The target is a thioredoxin domain-containing protein from Coemansia, possibly just one domain of it: MPVTQISDLDELRTAIRSNDRVIVNFGAGCCKNCQIMEPIYDKLSNEYSNIVFISVPIDNDEAVVKKYKIEVIPTFKFFEHSVEAGEVTGAIVCALMKGVKMLTAV

The starting design is a 90-residue minibinder: GNSQEERDERFKREAMQFIRENAADFREFIREIMRQQEPQQQQQQSQESEEEMIEENVPALMELFKDMSAEQLRKFLPFFMEFMKKKQQQ

In silico complex, binder last:
Amino acid sequence: MPVTQISDLDELRTAIRSNDRVIVNFGAGCCKNCQIMEPIYDKLSNEYSNIVFISVPIDNDEAVVKKYKIEVIPTFKFFEHSVEAGEVTGAIVCALMKGVKMLTAV
Amino acid sequence: GNSQEERDERFKREAMQFIRENAADFREFIREIMRQQEPQQQQQQSQESEEEMIEENVPALMELFKDMSAEQLRKFLPFFMEFMKKKQQQ
Repeated sequence: MPVTQISDLDELRTAIRSNDRVIVNFGAGCCKNCQIMEPIYDKLSNEYSNIVFISVPIDNDEAVVKKYKIEVIPTFKFFEHSVEAGEVTGAIVCALMKGVKMLTAV
Repeated sequence: GNSQEERDERFKREAMQFIRENAADFREFIREIMRQQEPQQQQQQSQESEEEMIEENVPALMELFKDMSAEQLRKFLPFFMEFMKKKQQQ
């Protein structure tokens, strides 16, 4: 499935509530590490069709930053049945992959 | 059509071969990425555990890249090639 771009907080909250398994990539277009992770994140979204992969640009979005307590970008948050199940702060490929695999586990 | 698919397949094969031929530099590139973005050390584990995580990133990326589209690889490779270029100028 292609990565879903969401920039609105209410839309993001709805997506997390409406899907059993969600990953959210909080980043910025001007962030080099975010740019490096983009093709990796896109590839993972193609491999795991039972997970909704979301990208949220947090440029000038204080509401999202405050709500989800984003201190470092990129930050990946994992949601299972609308509850945060994990987090990866930074562009750590193996941690992201492990988190994705754990999210698909029963 | 077909010629574009052939070019994409050739590009992917050559990109993977390039990374494999420069595996030591690729490992260093991955280490640099992980180090540069961490203003806060997120892991309070031993140095051995941290180094094992870095060593896992390279094979994990190699596995991902085998099935990446040419478009995905074209977005990623410039960062590695930029790293290689800077290293050669030193």

The site is mostly helical. The target's Ile36, Pro39, Ile40, Leu44, Val93 and Met97 form a nonpolar patch, bordered by charged residues such as Lys32, Asp42, Lys43 and Glu47. The binder covers it mainly with helices 4 and 5. Each candidate is made from the best design so far, the reference, and compared with it. All structures and effects here come from computational prediction of the interface, not from measurement.

The first candidate changes Leu64 to Lys in helix 4, where the leucine rests against the target's Lys43, Leu44 and Met97. The variant shows far poorer predicted binding. It has no reliable placement on the target, probably because a charge is pushed into a greasy spot beside another lysine.

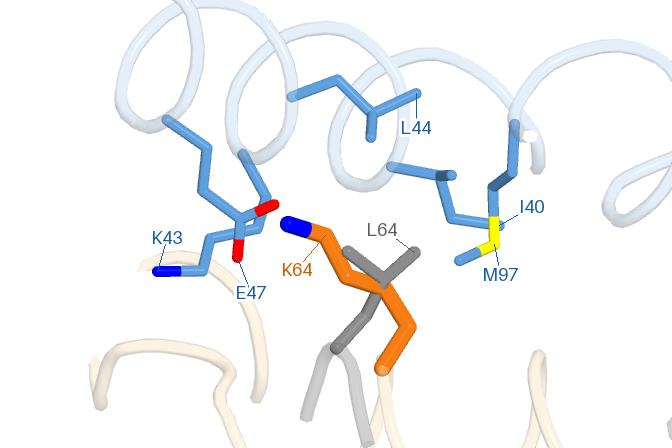
Leu64 to Lys, overlaid on the reference pose, with the old side chain gray, the new one orange and target Ile40, Lys43, Leu44, Glu47 and Met97 blue. Only one of the repeated predictions is pictured each time, with dashes for its possible hydrogen bonds; the text counts only contacts that most of the models share.

The binder's Glu38 to Val alters a loop residue that only grazes target Thr89, Gly90 and Ile92. This is likely a wash. Valine makes no lasting contact, and binder Leu64 loses touch with target Met97; neither difference seems to matter much.

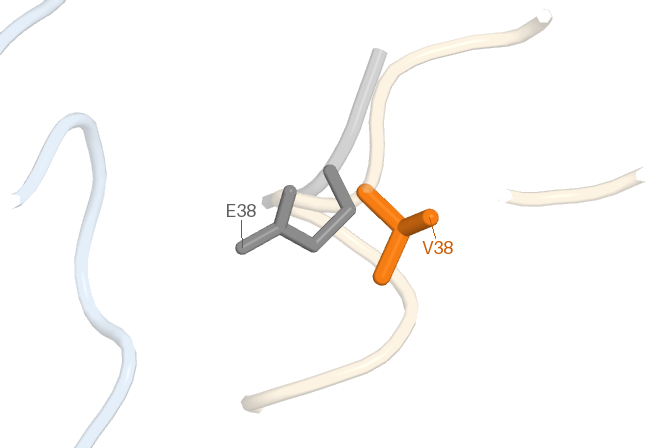
Binder Glu38 to Val, the old binder overlaid on the new pose, with no target residue near enough to draw.

Ala60 to Asn, Phe76 to Val and Glu82 to Ala come together. Phe76, in helix 5, lies on target Ile36, Pro39 and Ile40, while Ala60 and Glu82 brush target Met97 and Lys32, respectively. The variant's modelled grip is far looser than before, with no convincing complex. Shrinking the central ring is my suspect, though the changes are not separated.

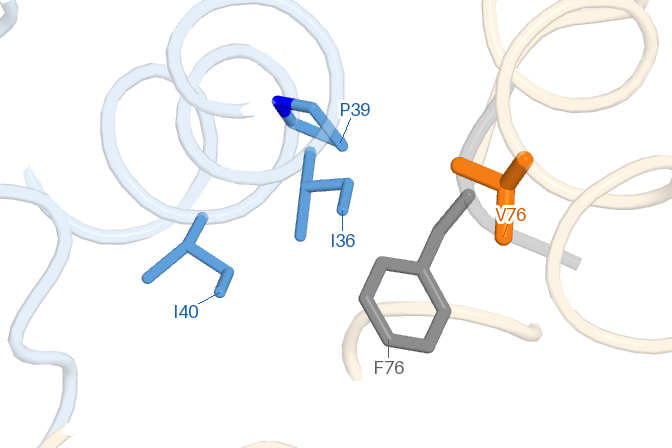
Phe76 to Val beside target Ile36, Pro39 and Ile40.

Phe79 to Glu replaces a helix 5 ring that leans on target Lys32, Gln35 and Ile36. Predicted binding suffers badly, and the pose becomes uncertain. Despite the nearby lysine, a carboxylate is presumably a poor cover for the target's isoleucine.

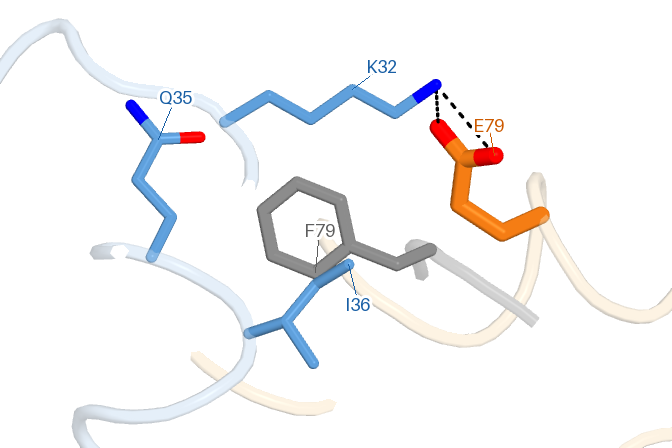
Phe79 to Glu beside target Lys32, Gln35 and Ile36.

Phe79 to Asn replaces the same ring, now alongside Glu56 to Lys, at a helix 4 position just reaching target Lys98. This variant shows much poorer computed binding and no settled pose. A small amide may not substitute for the ring, and the new lysine may repel the target's.

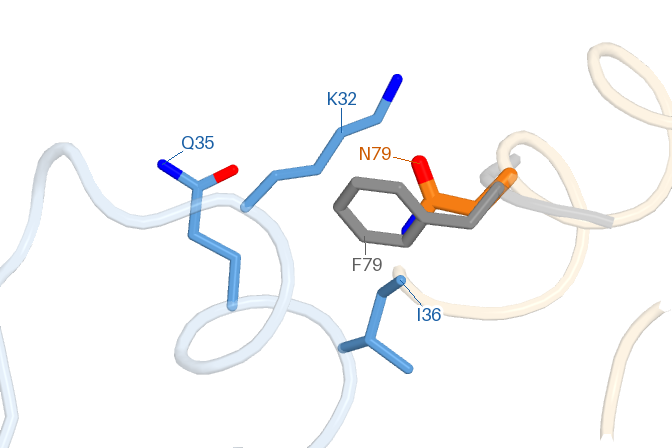
Phe79 to Asn, overlaid on the reference pose, with target Lys32, Gln35 and Ile36.

Phe76 to Met and Phe79 to Tyr alter both helix 5 rings that meet target Ile36. The pair is likely a major setback. Both swaps look mild, yet the binder cannot be placed with confidence. Flexibility at 76 or the added hydroxyl at 79 could spoil a close fit.

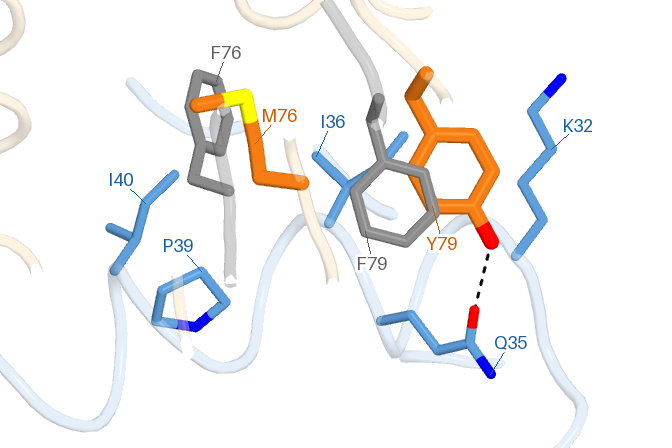
Phe76 to Met and Phe79 to Tyr with target Lys32, Gln35, Ile36, Pro39 and Ile40.

The next candidate combines Glu56 to Arg, Asp67 to Tyr and Gln72 to Leu. Glu56 skims target Lys98; Asp67, in helix 4, makes a backbone hydrogen bond with target Lys43 and sits near target Glu47; Gln72, in helix 5, hydrogen-bonds to target Asp42. The predicted grip is far looser, and no dependable pose emerges. Leucine cannot keep the glutamine's hydrogen bond, but any of the three could be responsible.

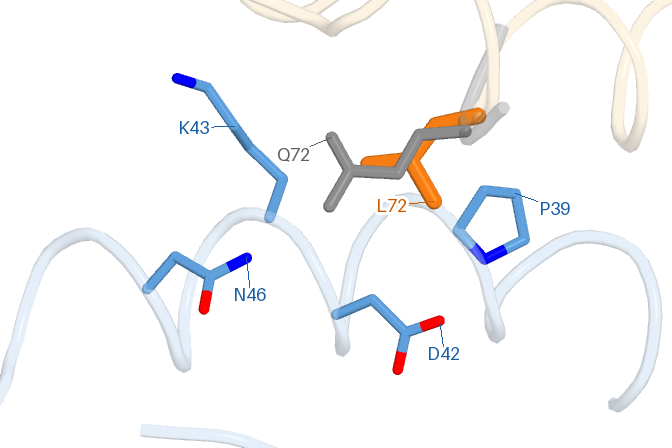
Gln72 to Leu among target Pro39, Asp42, Lys43 and Asn46.

Gln42 to Asn shortens a helix 3 side chain that has no consistent contact with the target. Computed binding suffers. The asparagine makes none either, while binder Leu64 slips off target Leu44 and Met97. The local contacts do not explain this distant effect.

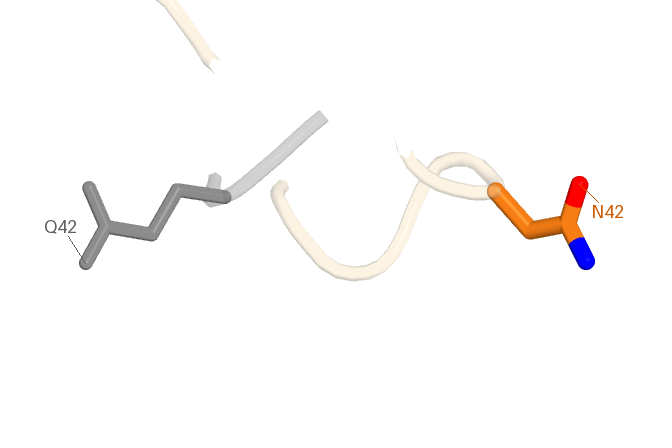
Gln42 to Asn, the old binder overlaid on the new pose, with no target residue in range.

In helix 4, Asn57 to Met changes a neighbour of target Cys94, and Leu64 to Phe enlarges the residue on target Lys43, Leu44 and Met97. The variant shows poorer predicted binding. Both new residues keep those partners, and Phe64 adds target Ile40. Touching more need not mean fitting better: the ring may crowd, or position 57 may prefer an amide.

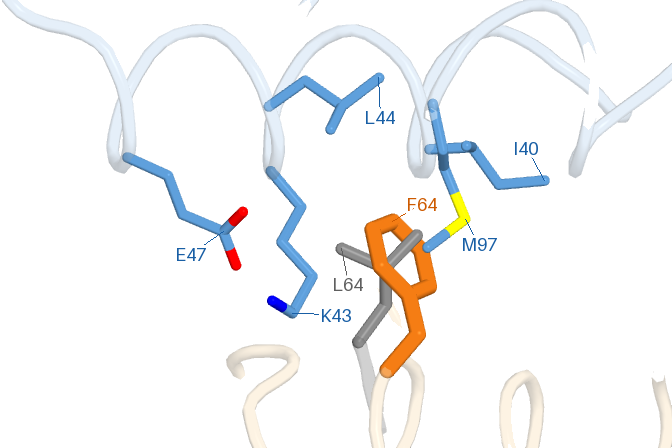
Leu64 to Phe among target Ile40, Lys43, Leu44, Glu47 and Met97.

Phe79 to His returns to the ring on target Lys32, Gln35 and Ile36. It is likely an improvement, and becomes the reference. Histidine keeps the same partners, although binder Leu64 loses target Leu44. I infer that a compact, polar ring suits this partly polar edge, retaining a flat face that glutamate lacks.

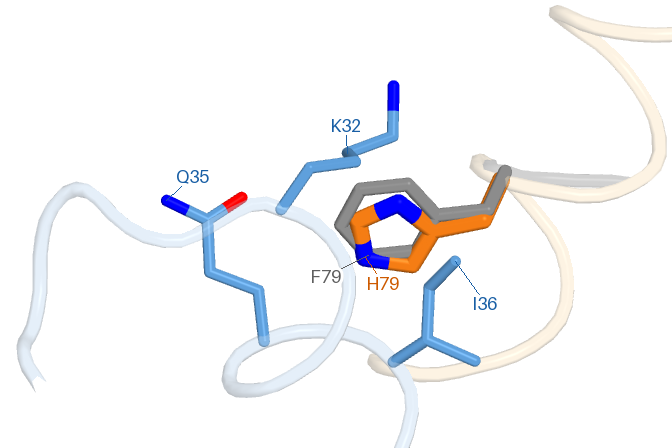
Phe79 to His beside target Lys32, Gln35 and Ile36.

Gln37 to His is paired with Gln41 to Glu. Gln37, in a loop, lies against target Gly90 and Ala91 and hydrogen-bonds to the latter's backbone; Gln41, in helix 3, has no regular partner. The modelled grip is tighter than before, and both changes carry forward. His37 keeps only target Gly90 and Glu41 stays unengaged, but binder Ile33 gains a backbone hydrogen bond with target Asn33, and binder Met53 meets target Ile92. Either change may help the binder reseat.

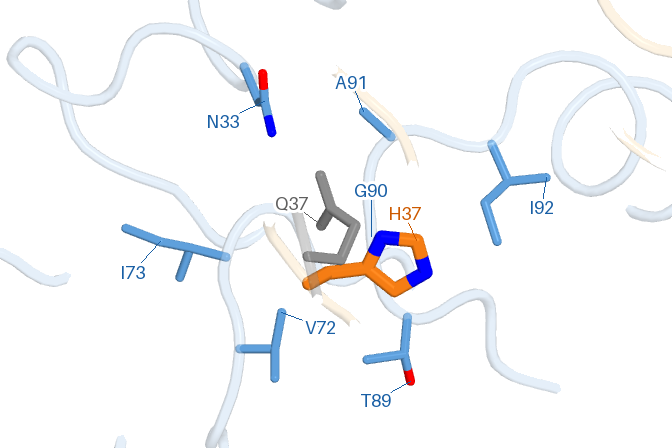
Gln37 to His with target Asn33, Val72, Ile73 and Thr89 through Ile92.

Next come Phe29 to Tyr, Asn57 to Arg and Asp67 to Glu. Phe29, in helix 2, touches target Ile36, Asn57 now hydrogen-bonds to the backbone of target Val93 and Cys94, and Asp67 remains by target Lys43 and Glu47. Predicted binding suffers severely, leaving no trustworthy pose. A long arginine would struggle to reproduce those short-range backbone bonds, though the other changes may contribute.

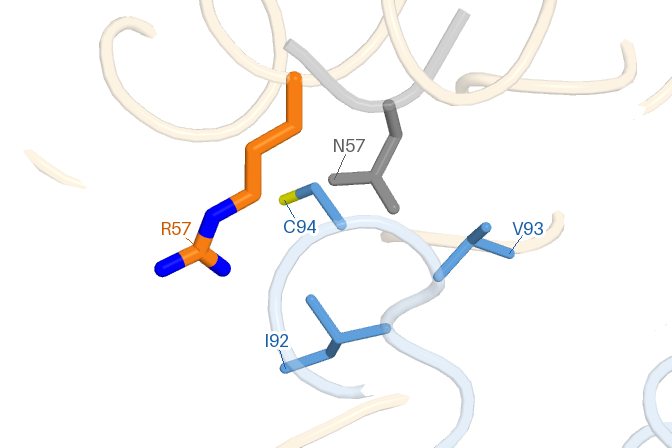
Asn57 to Arg, overlaid on the reference pose, with target Ile92, Val93 and Cys94.

Gln36 to Asp changes a loop residue hydrogen-bonded to target Asn33. The variant shows essentially unchanged computed binding and is not kept. Aspartate preserves the bond, which probably explains the tie, and binder His37 picks up target Thr89 without evident benefit.

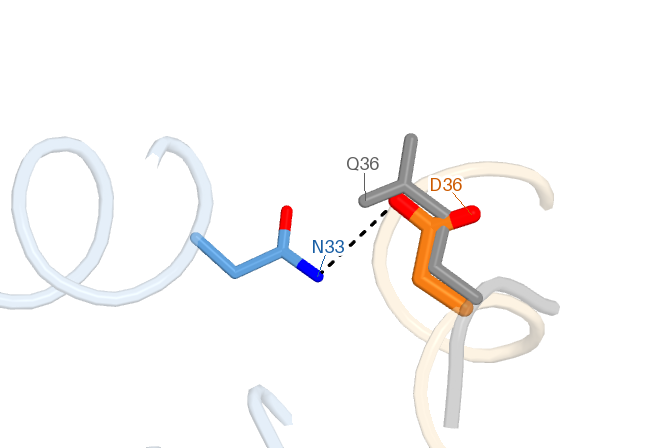
Gln36 to Asp beside target Asn33.

Phe29 to Met swaps the helix 2 ring on target Ile36 for a flexible chain. This is likely a setback. Methionine still reaches the isoleucine, but binder Ile33 loses its bond with target Asn33, and binder Met53 and Glu56 leave target Ile92 and Cys94, respectively. The ring may brace the wider interface.

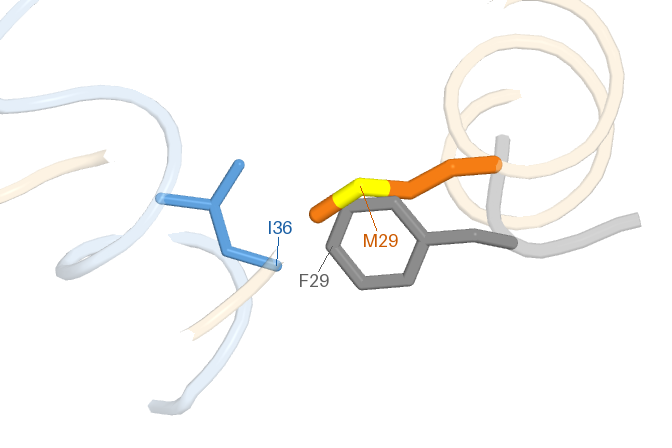
Phe29 to Met beside target Ile36.

Ala24 to Gly, also in helix 2, removes a methyl group with no stable target contact. The predicted grip is looser than before. Binder His79 regains target Lys32, but Ile33 loses its bond with target Asn33, Asn57 its bond with target Val93, and Met53 its contact with target Ile92. Glycine plausibly weakens a supporting helix.

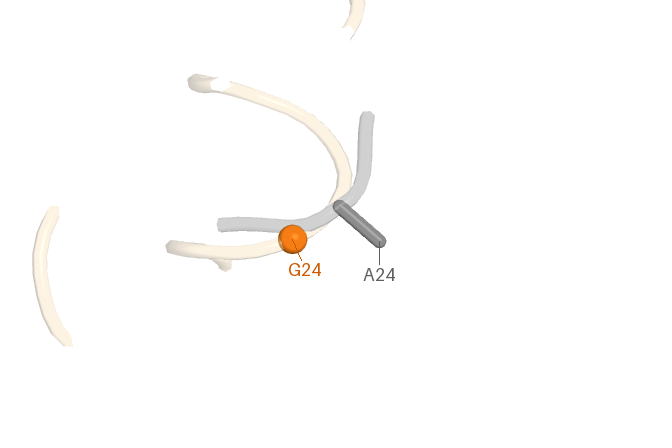
Ala24 to Gly, with no target residue close enough to show.

Phe29 to Met reappears with Lys75 to Val and Phe76 to Glu. Phe29 meets target Ile36, Lys75 rests on target Pro39, and Phe76 spans both of those and target Ile40. Modelled binding suffers greatly, with no well-defined complex. Beyond the cost already seen for Met29, burying an acid at 76 is a likely problem.

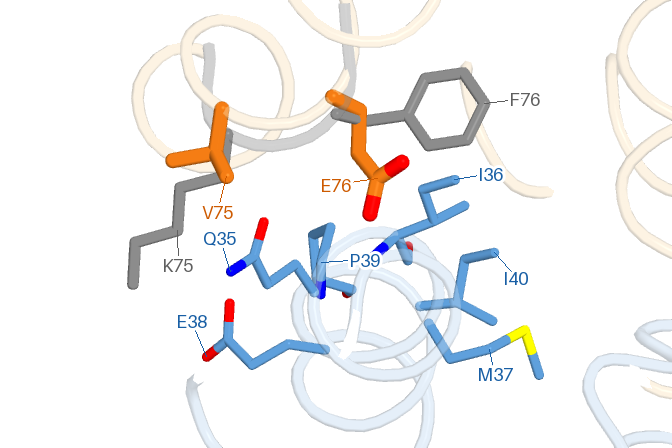
Phe76 to Glu and Lys75 to Val, overlaid on the reference pose, with target Gln35 through Ile40.

Phe76 to Tyr adds a hydroxyl over that same patch, while His79 to Phe restores the original ring by target Gln35 and Ile36. Together they are likely a large setback, and the placement is unreliable. Since the starting design docks with Phe79, I suspect mainly a buried hydroxyl at 76, though it is not tested alone.

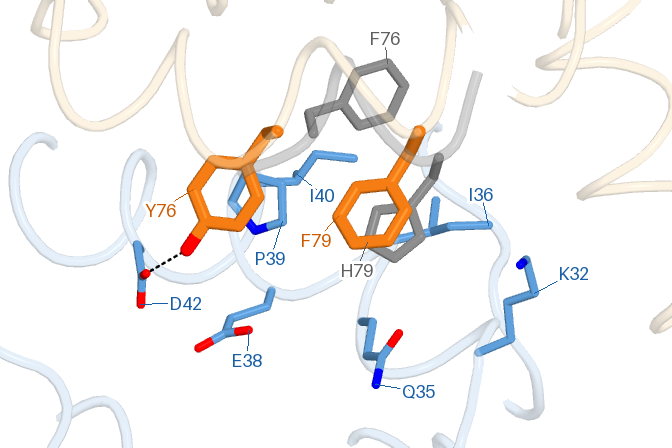
Phe76 to Tyr and His79 to Phe with target residues including Gln35, Ile36, Pro39 and Ile40.

Leu61 to His changes the helix 4 residue nestled against target Ile40 and Val93. The variant's computed grip is much looser, and it finds no secure pose. Unlike position 79, this spot has purely hydrocarbon partners, which probably cannot compensate histidine for the water it gives up.

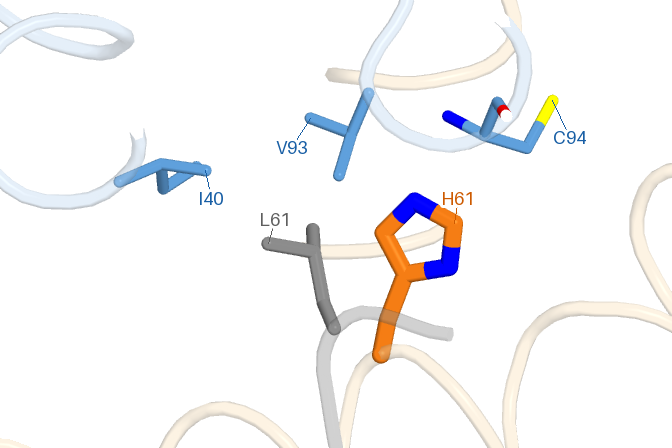
Leu61 to His beside target Ile40, Val93 and Cys94.

Gln36 to Asp is now joined by Gln40 to Asp and Asp67 to Thr. Gln36 bonds to target Asn33, Gln40 in helix 3 has no persistent contact, and Asp67 holds target Lys43 through a backbone bond, close to target Glu47. Predicted binding improves, and all three are kept. Thr67 retains the backbone bond and adds a side-chain hydrogen bond to that lysine, while Asp36 only grazes target Asn33 and Asp40 stays unengaged. The new bond and relief from acid-acid repulsion are plausible reasons, but no candidate isolates them.

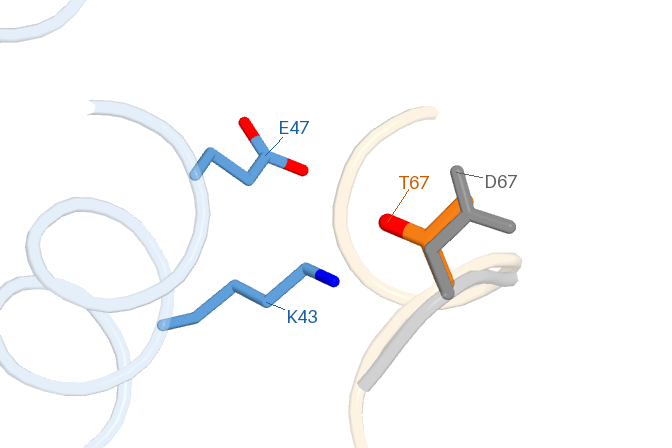
Asp67 to Thr beside target Lys43 and Glu47.

That candidate is the best overall, with a confidently modelled interface and far better predicted binding than the start. It carries Gln36 to Asp, Gln37 to His, Gln40 to Asp, Gln41 to Glu, Asp67 to Thr and Phe79 to His: GNSQEERDERFKREAMQFIRENAADFREFIREIMRDHEPDEQQQQSQESEEEMIEENVPALMELFKTMSAEQLRKFLPHFMEFMKKKQQQ

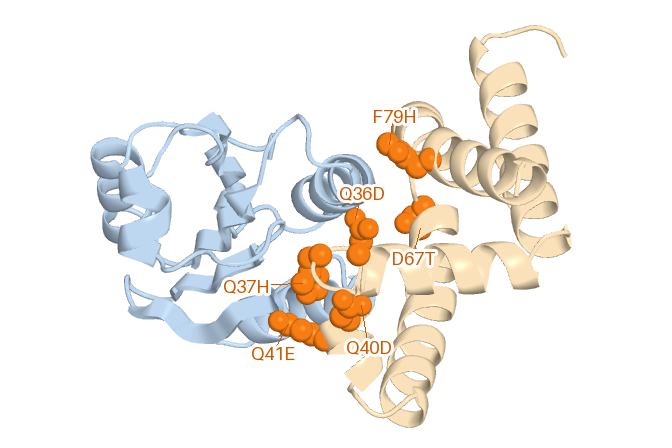
The final complex, with the target pale blue, the binder pale orange and side chains that differ from the start as orange spheres.

For this target, the predictions favor a closely fitted nonpolar centre. Binder Phe29 and Phe76 cover target Ile36, while binder Leu61, Leu64, Met68 and Phe76 surround target Ile40. Phenylalanine at 29 and 76 and leucine at 61 and 64 look worth keeping: every candidate replacing one fares worse, although 76 is only ever changed in company.

Around that centre they favor compact polar side chains: histidine at 79 against target Gln35 and Ile36 and, on the less direct evidence of combined changes, asparagine at 57 for the backbone of target Val93 and Cys94, glutamine at 72 for target Asp42 and Asn46, and a neutral threonine at 67 for target Lys43. They argue against charged or polar groups in the centre, an acid at 79, bulky replacements for the hydrogen-bonding residues of the rim, and glycine in helix 2, even at a position away from the target.